# Fitting a minibinder to a Lactococcus petauri ArsC/Spx/MgsR family protein

The chemical problem at this site is that greasy leucine and phenylalanine side chains sit right beside serines, charged residues and loop backbone. A binder has to cover the nonpolar parts without stranding polar groups that would otherwise hydrogen-bond to water.

The target was an ArsC/Spx/MgsR family protein from Lactococcus petauri, possibly a single domain of it: MNTGIKFYYRERCISSLKARDWFKSHNLIVQHLDLMDISQKDLLHLVSLTEIGLEEILKNKGRFNRKFLERSFQFSNKSLFESLSFLETHTEFLRSPIILNEDKYMLGFNTEEIRQFLPPIYRELERAGGYNFLLS

The starting binder was a 78-residue miniprotein: NEKADEENRELAEILVKAFFKQNRKKLKALSSPEEKRELLEAAFRQFLVDLKEHFPSAVSALPQVEEAFERRLEKVLQ

Every structure and binding effect here was computed rather than measured. The binder used its first two helices and a following loop to meet the target. All mutations were in the binder, each round building on the best design so far.

## Round 1

Three mutations came together: glutamate 10 to aspartate, isoleucine 14 to tyrosine and histidine 54 to glutamine. Glu10 had no steady contact, Ile14 lay against target Leu44 and His45, and His54 against target Phe81 and Glu82. In silico, affinity declined sharply relative to the starting design. No reliable bound structure emerged, and the loss could not be assigned to one mutation.

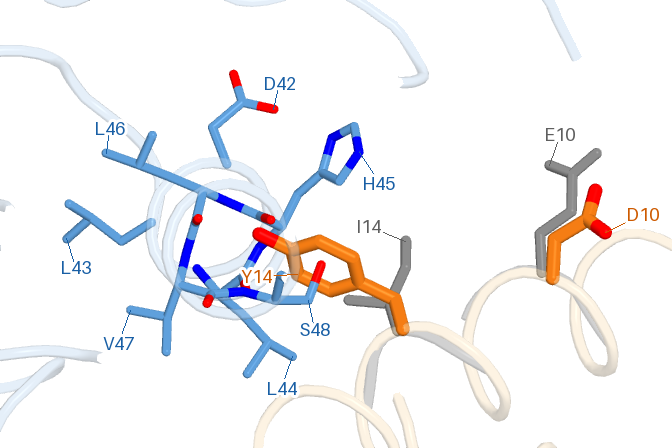
Isoleucine 14 to tyrosine and glutamate 10 to aspartate, laid onto the earlier pose near target Leu44, His45 and Ser48, with old side chains gray, new ones orange and target residues blue. Each close-up shows one of several predicted models, with close polar atoms joined by dashes; some don't hold up in repeat predictions, and the text doesn't count them.

## Round 2

Leucine 51 to glutamine changed a second-helix residue that rested on target Phe81. Predicted binding strength seemed far lower than for the starting design. The variant found no convincing pose, perhaps because a polar amide makes a poor cover for an aromatic ring.

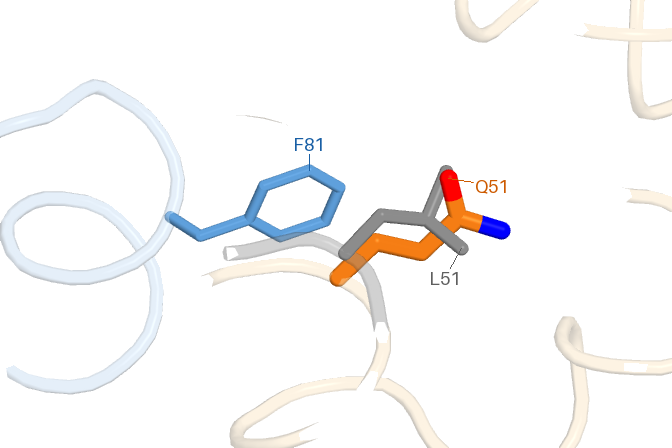
Leucine 51 to glutamine beside target Phe81.

## Round 3

Isoleucine 14 to glutamine altered the first helix where it met target Leu44 and His45. With this mutation, the complex was predicted to be much less stable. Its arrangement was uncertain, but the target's leucine probably needed a compact hydrocarbon partner here.

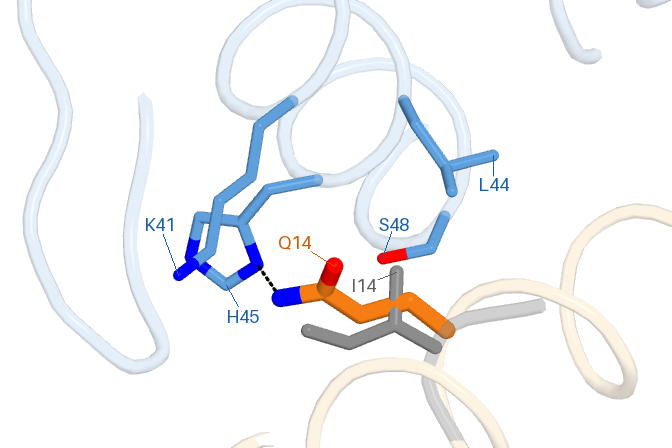
Isoleucine 14 to glutamine near target Lys41, Leu44, His45 and Ser48.

## Round 4

This round combined lysine 17 to phenylalanine, lysine 21 to isoleucine and aspartate 50 to serine. Lys17 had touched target Ser48, Lys21 had hydrogen-bonded to the target's Thr50 backbone, and Asp50 had contacted target Ser79 and Phe81. Modelled association was strongly disfavored relative to the starting design, with no dependable pose. Isoleucine's side chain cannot hydrogen-bond, though either other mutation could have contributed.

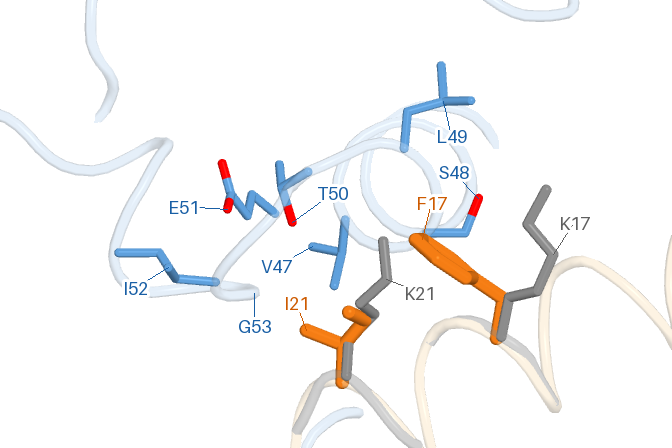
Lysine 21 to isoleucine and lysine 17 to phenylalanine, laid onto the earlier pose along target Val47 through Gly53.

## Round 5

Next came leucine 15 to tyrosine, lysine 21 to leucine and leucine 51 to methionine. Both original leucines touched target Phe81, Leu15 also reached target Leu44, and Lys21 bonded to the target's Thr50 backbone. The binder was expected to bind far less tightly. Without a trustworthy structure, crowding by tyrosine and a missing hydrogen bond were only possible explanations.

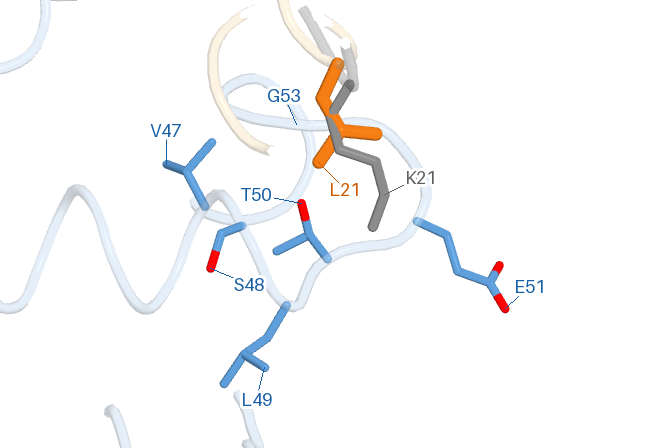
Lysine 21 to leucine near target Ser48, Thr50 and Glu51.

## Round 6

Phenylalanine 47 to valine shrank another of the binder's contacts with target Phe81. In silico, affinity improved over the starting design. Valine still touched the ring, binder Ala18 gained contacts with the target's Leu44 and Val47, and binder Asp50 traded packing against target Ser79 for a hydrogen bond. Removing bulk may have let the helices settle more snugly. This became the best design so far.

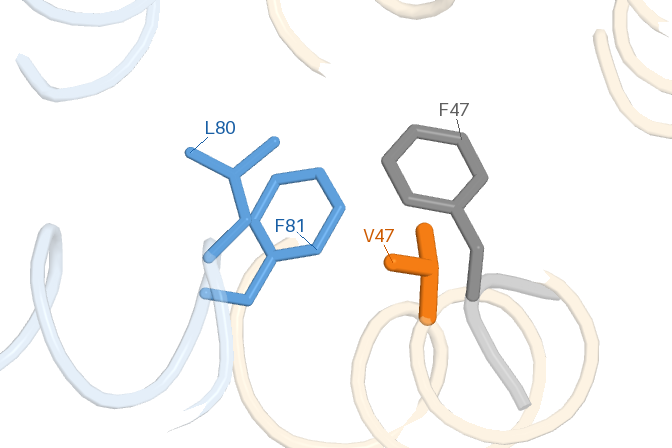
Phenylalanine 47 to valine beside target Leu80 and Phe81.

## Round 7

Lysine 21 to phenylalanine replaced a residue that now touched target Ser48 and Thr50 while bonding to the latter's backbone. Computed binding strength seemed far below that of the best design so far. No clear pose was found, and a ring with no hydrogen-bond donor was probably ill suited to this polar spot.

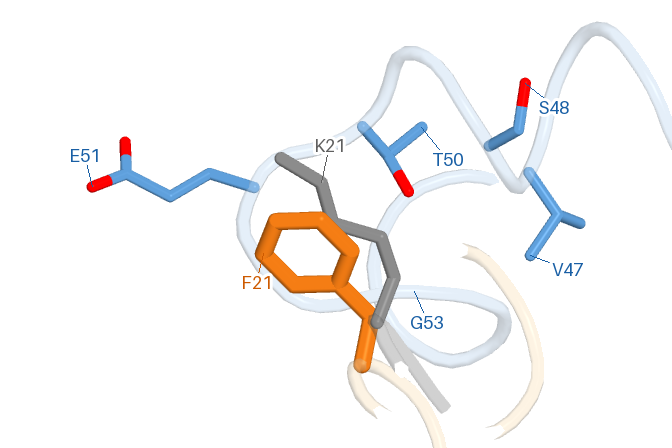
Lysine 21 to phenylalanine near target Val47, Ser48 and Thr50.

## Round 8

Phenylalanine 55 to glutamate changed the binder's loop where it covered target Gln40, Lys41, Leu44 and Phe81. The complex was predicted to become less stable. Glutamate only grazed target Gln40. Binder Ala18 lost target Leu44, while binder His54 lost target Phe81 and a backbone hydrogen bond to target Gln40. Despite the nearby target lysine, this position apparently needed nonpolar coverage more than a negative charge.

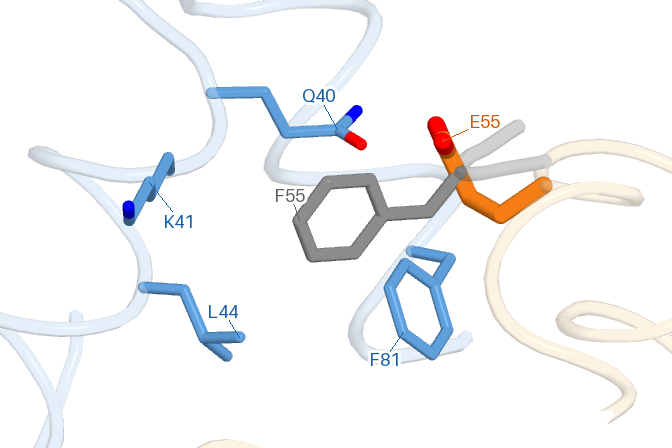
Phenylalanine 55 to glutamate among target Gln40, Lys41, Leu44 and Phe81.

## Round 9

Leucine 15 to alanine, histidine 54 to tyrosine and phenylalanine 55 to methionine arrived together. Leu15 had touched target Leu44 and Phe81, as had Phe55, which also reached target Gln40 and Lys41. His54 had contacted target Phe81 and hydrogen-bonded to target Ser85 and Gln40. Modelled association was favored over the best design so far.

Ala15 only brushed its old partners, while Met55 kept all of phenylalanine's. Tyr54 retained the backbone bond to target Gln40 and lay against target Phe81, Glu82 and Ser85, without the serine hydrogen bond. The group may have fitted better around the target's ring, but no single mutation could be credited. All three were carried forward with binder Val47.

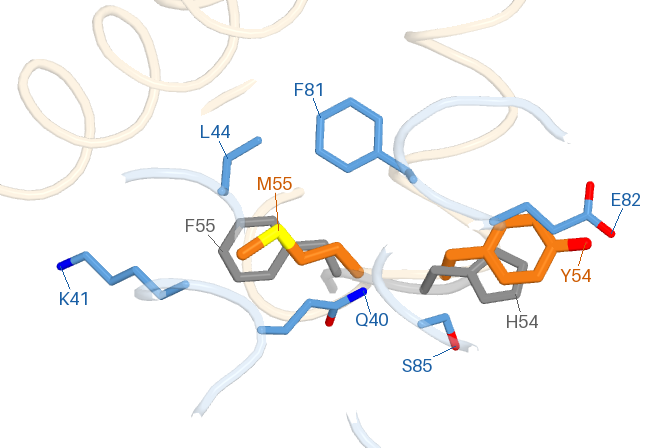
Histidine 54 to tyrosine and phenylalanine 55 to methionine near target Gln40, Leu44, Phe81, Glu82 and Ser85.

## Round 10

Leucine 51 to glutamine was tried in this new background, where the leucine still rested on target Phe81. The binder was expected to bind much less tightly. Again no credible pose appeared, suggesting that the need for a nonpolar residue had survived the surrounding changes.

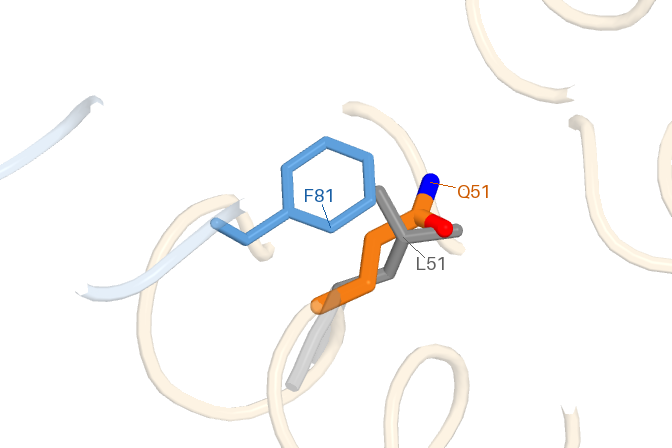
Leucine 51 to glutamine next to target Phe81.

## Round 11

This variant carried leucine 11 to tyrosine, alanine 18 to leucine and methionine 55 to leucine. Leu11 had skimmed target Lys41 and Leu44, Ala18 sat against target Leu44, Val47 and Ser48, and Met55 covered target Gln40, Lys41, Leu44 and Phe81. In silico, affinity fell steeply relative to the best design so far, and the pose was unresolved. Crowding at position 18 was plausible, though not isolated.

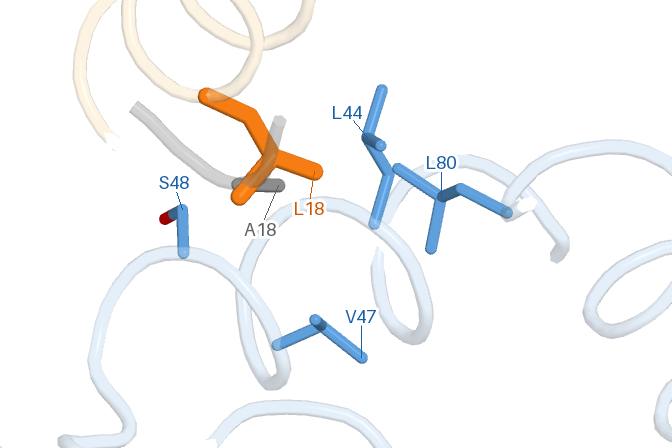
Alanine 18 to leucine among target Leu44, Val47, Ser48 and Leu80.

## Round 12

Lysine 21 to tyrosine replaced the side chain touching target Ser48 and bonding to the target's Thr50 backbone. Predicted binding strength seemed much lower than for the best design so far, with no reliable pose. Tyrosine can donate a hydrogen bond, but its rigid ring probably could not place the hydroxyl appropriately.

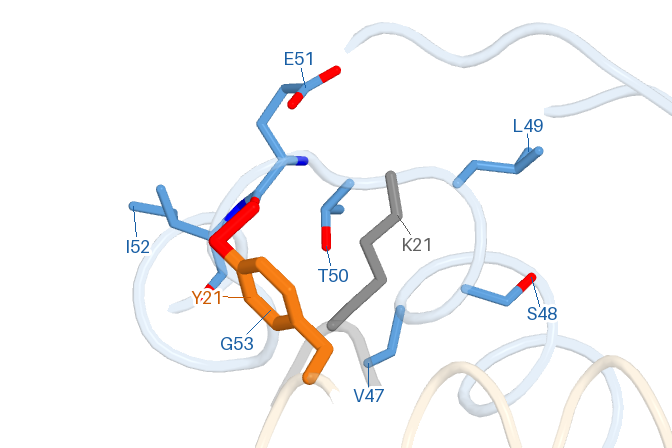
Lysine 21 to tyrosine along target Val47 through Gly53.

## Round 13

Aspartate 50 to tryptophan changed the binder's hydrogen-bond partner for target Ser79. The modelled complex was far less stable. Tryptophan packed against target Phe81 and hydrogen-bonded to its backbone and to target Ser85. However, the Ser79 bond vanished, and binder Tyr54 lost target Gln40, Phe81 and Glu82. The large ring seemingly made its contacts at its neighbor's expense.

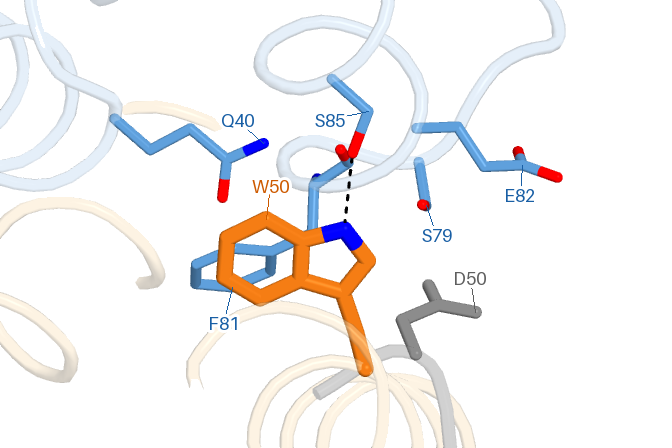
Aspartate 50 to tryptophan near target Ser79, Phe81, Glu82 and Ser85.

## Round 14

Alanine 18 to asparagine replaced the methyl group nestled against target Leu44, Val47 and Ser48. Computed association was heavily disfavored relative to the best design so far. No convincing structure emerged, and the amide was probably too large for this close approach, besides being polar.

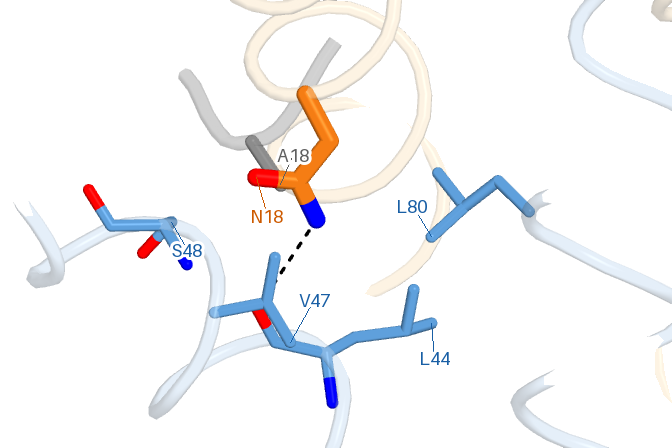
Alanine 18 to asparagine near target Leu44, Val47, Ser48 and Leu80.

## Round 15

Alanine 18 to phenylalanine put a ring at that same contact with target Leu44, Val47 and Ser48. The binder was expected to bind far less tightly. The pose shifted, with Phe18 reaching target Leu54 and Leu80 instead. Binder Leu11, Ile14 and Ala15 gained contacts, but Ile14 lost target His45, Lys17 lost target Ser48, and Gln22 lost its hydrogen bond to the target's Leu54 backbone. Even nonpolar bulk apparently pushed the helix out of place.

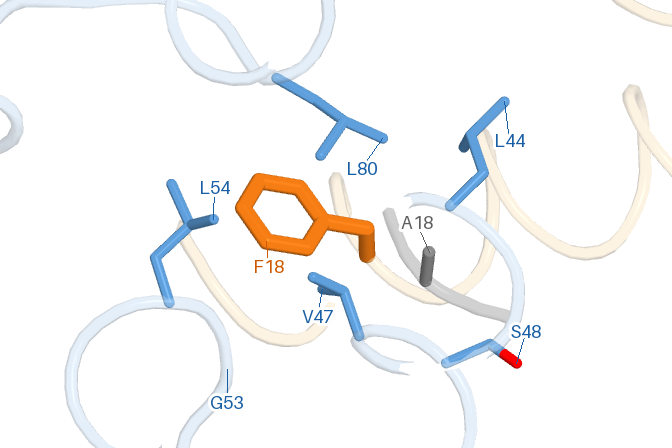
Alanine 18 to phenylalanine among target Leu44, Val47, Ser48, Leu54 and Leu80.

## Round 16

This round joined lysine 17 to serine, lysine 21 to proline and leucine 51 to methionine. Both lysines had touched target Ser48, Lys21 had bonded to the target's Thr50 backbone, and Leu51 had contacted target Phe81. In silico, affinity dropped far below that of the best design so far. Ser17 and Met51 kept their partners and binder Gln22 gained target Gly53, but Pro21 merely grazed the target's loop. Proline, which lacks a donor and disrupts helices, was a likely but unproven cause.

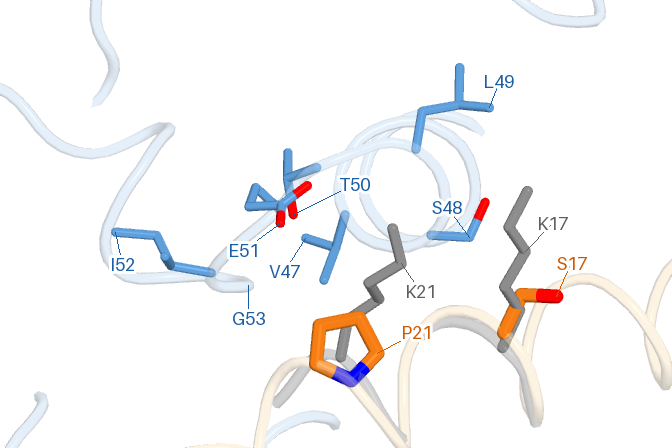
Lysine 21 to proline and lysine 17 to serine along target Val47 through Gly53.

## Round 17

Leucine 51 to phenylalanine enlarged a binder side chain lying on target Phe81. Predicted binding strength seemed lower than for the best design so far. The rings touched and binder Lys21 gained target Glu51, but binder Tyr54 lost its backbone bond to target Gln40 and binder Met55 lost target Leu44. Nonpolar character was apparently insufficient without the right size.

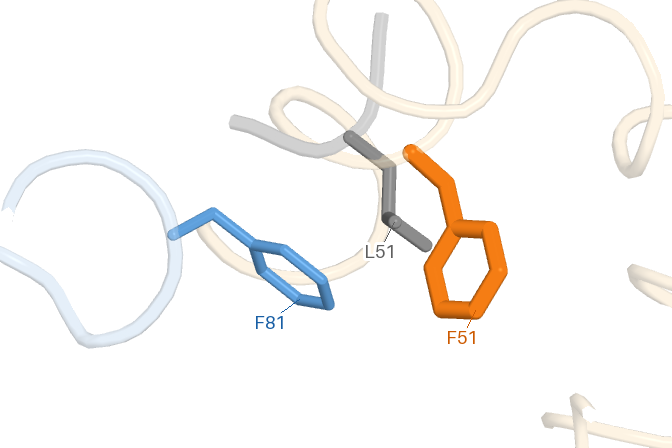
Leucine 51 to phenylalanine beside target Phe81.

## Round 18

Lysine 21 to asparagine shortened the residue touching target Ser48 and bonding to the target's Thr50 backbone. The complex was predicted to be more stable. Asn21 hydrogen-bonded to the backbone of target Val47, Ser48 and Thr50. Binder Lys17 also gained a bond to the target's Ser48 backbone, and binder Lys25 reached target Ile52. The short amide probably capped the end of the target's helix, where backbone groups lack their usual partners. This mutation was kept.

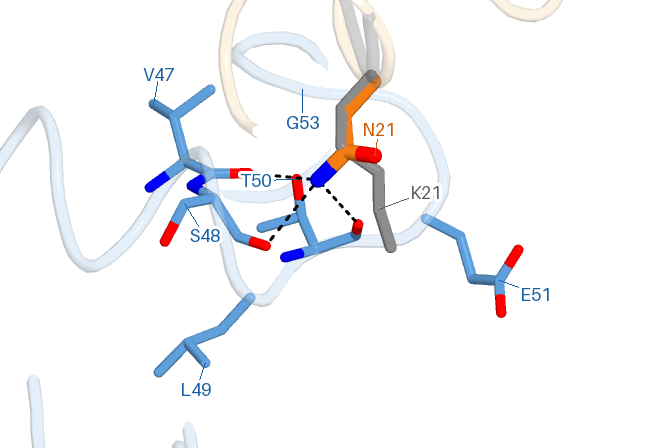
Lysine 21 to asparagine near target Val47, Ser48 and Thr50.

## What this target wants

The best design overall came from round 18 and carried Ala15, Asn21, Val47, Tyr54 and Met55. It had a confidently modelled interface and was predicted to bind far better than the starting design.

Its sequence was: NEKADEENRELAEIAVKAFFNQNRKKLKALSSPEEKRELLEAAFRQVLVDLKEYMPSAVSALPQVEEAFERRLEKVLQ

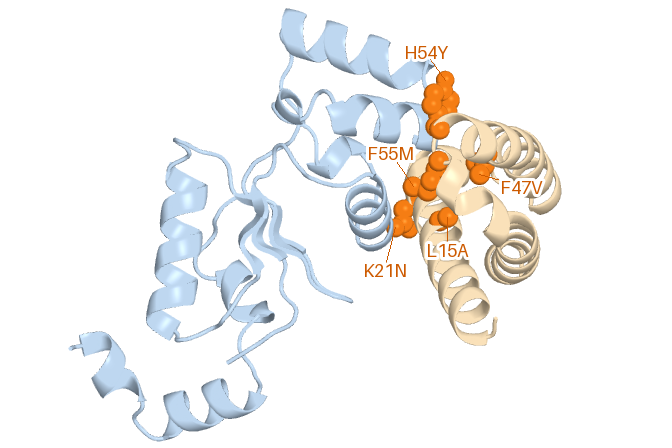
The whole final complex, with the target pale blue, the binder pale orange and side chains that differ from the start as orange spheres.

The predictions favored closely fitted nonpolar cover for the target's Leu44 and Phe81. Binder Ile14, Ala18 and Met55 covered the leucine, while binder Val47, Leu51 and Tyr54 surrounded the ring. Position 18 did best with tiny alanine, and positions 47 and 51 preferred aliphatic side chains to phenylalanine. Ala15, Tyr54 and Met55 were supported only as a group.

Around that patch, the predictions favored well-placed polar groups: a short amide at binder position 21 for the target's backbone, and binder Asp50 for target Ser79. Binder Lys17 and Gln22 added hydrogen bonds to the target's backbone, and binder Arg24 and Lys25 formed salt bridges with target Glu51 and Glu55, although none of those four was tested alone.

The changes to avoid, according to the predictions, were glutamine at binder position 14 or 51, glutamate at 55, enlargement at 18, aromatic rings at 21 and tryptophan at 50.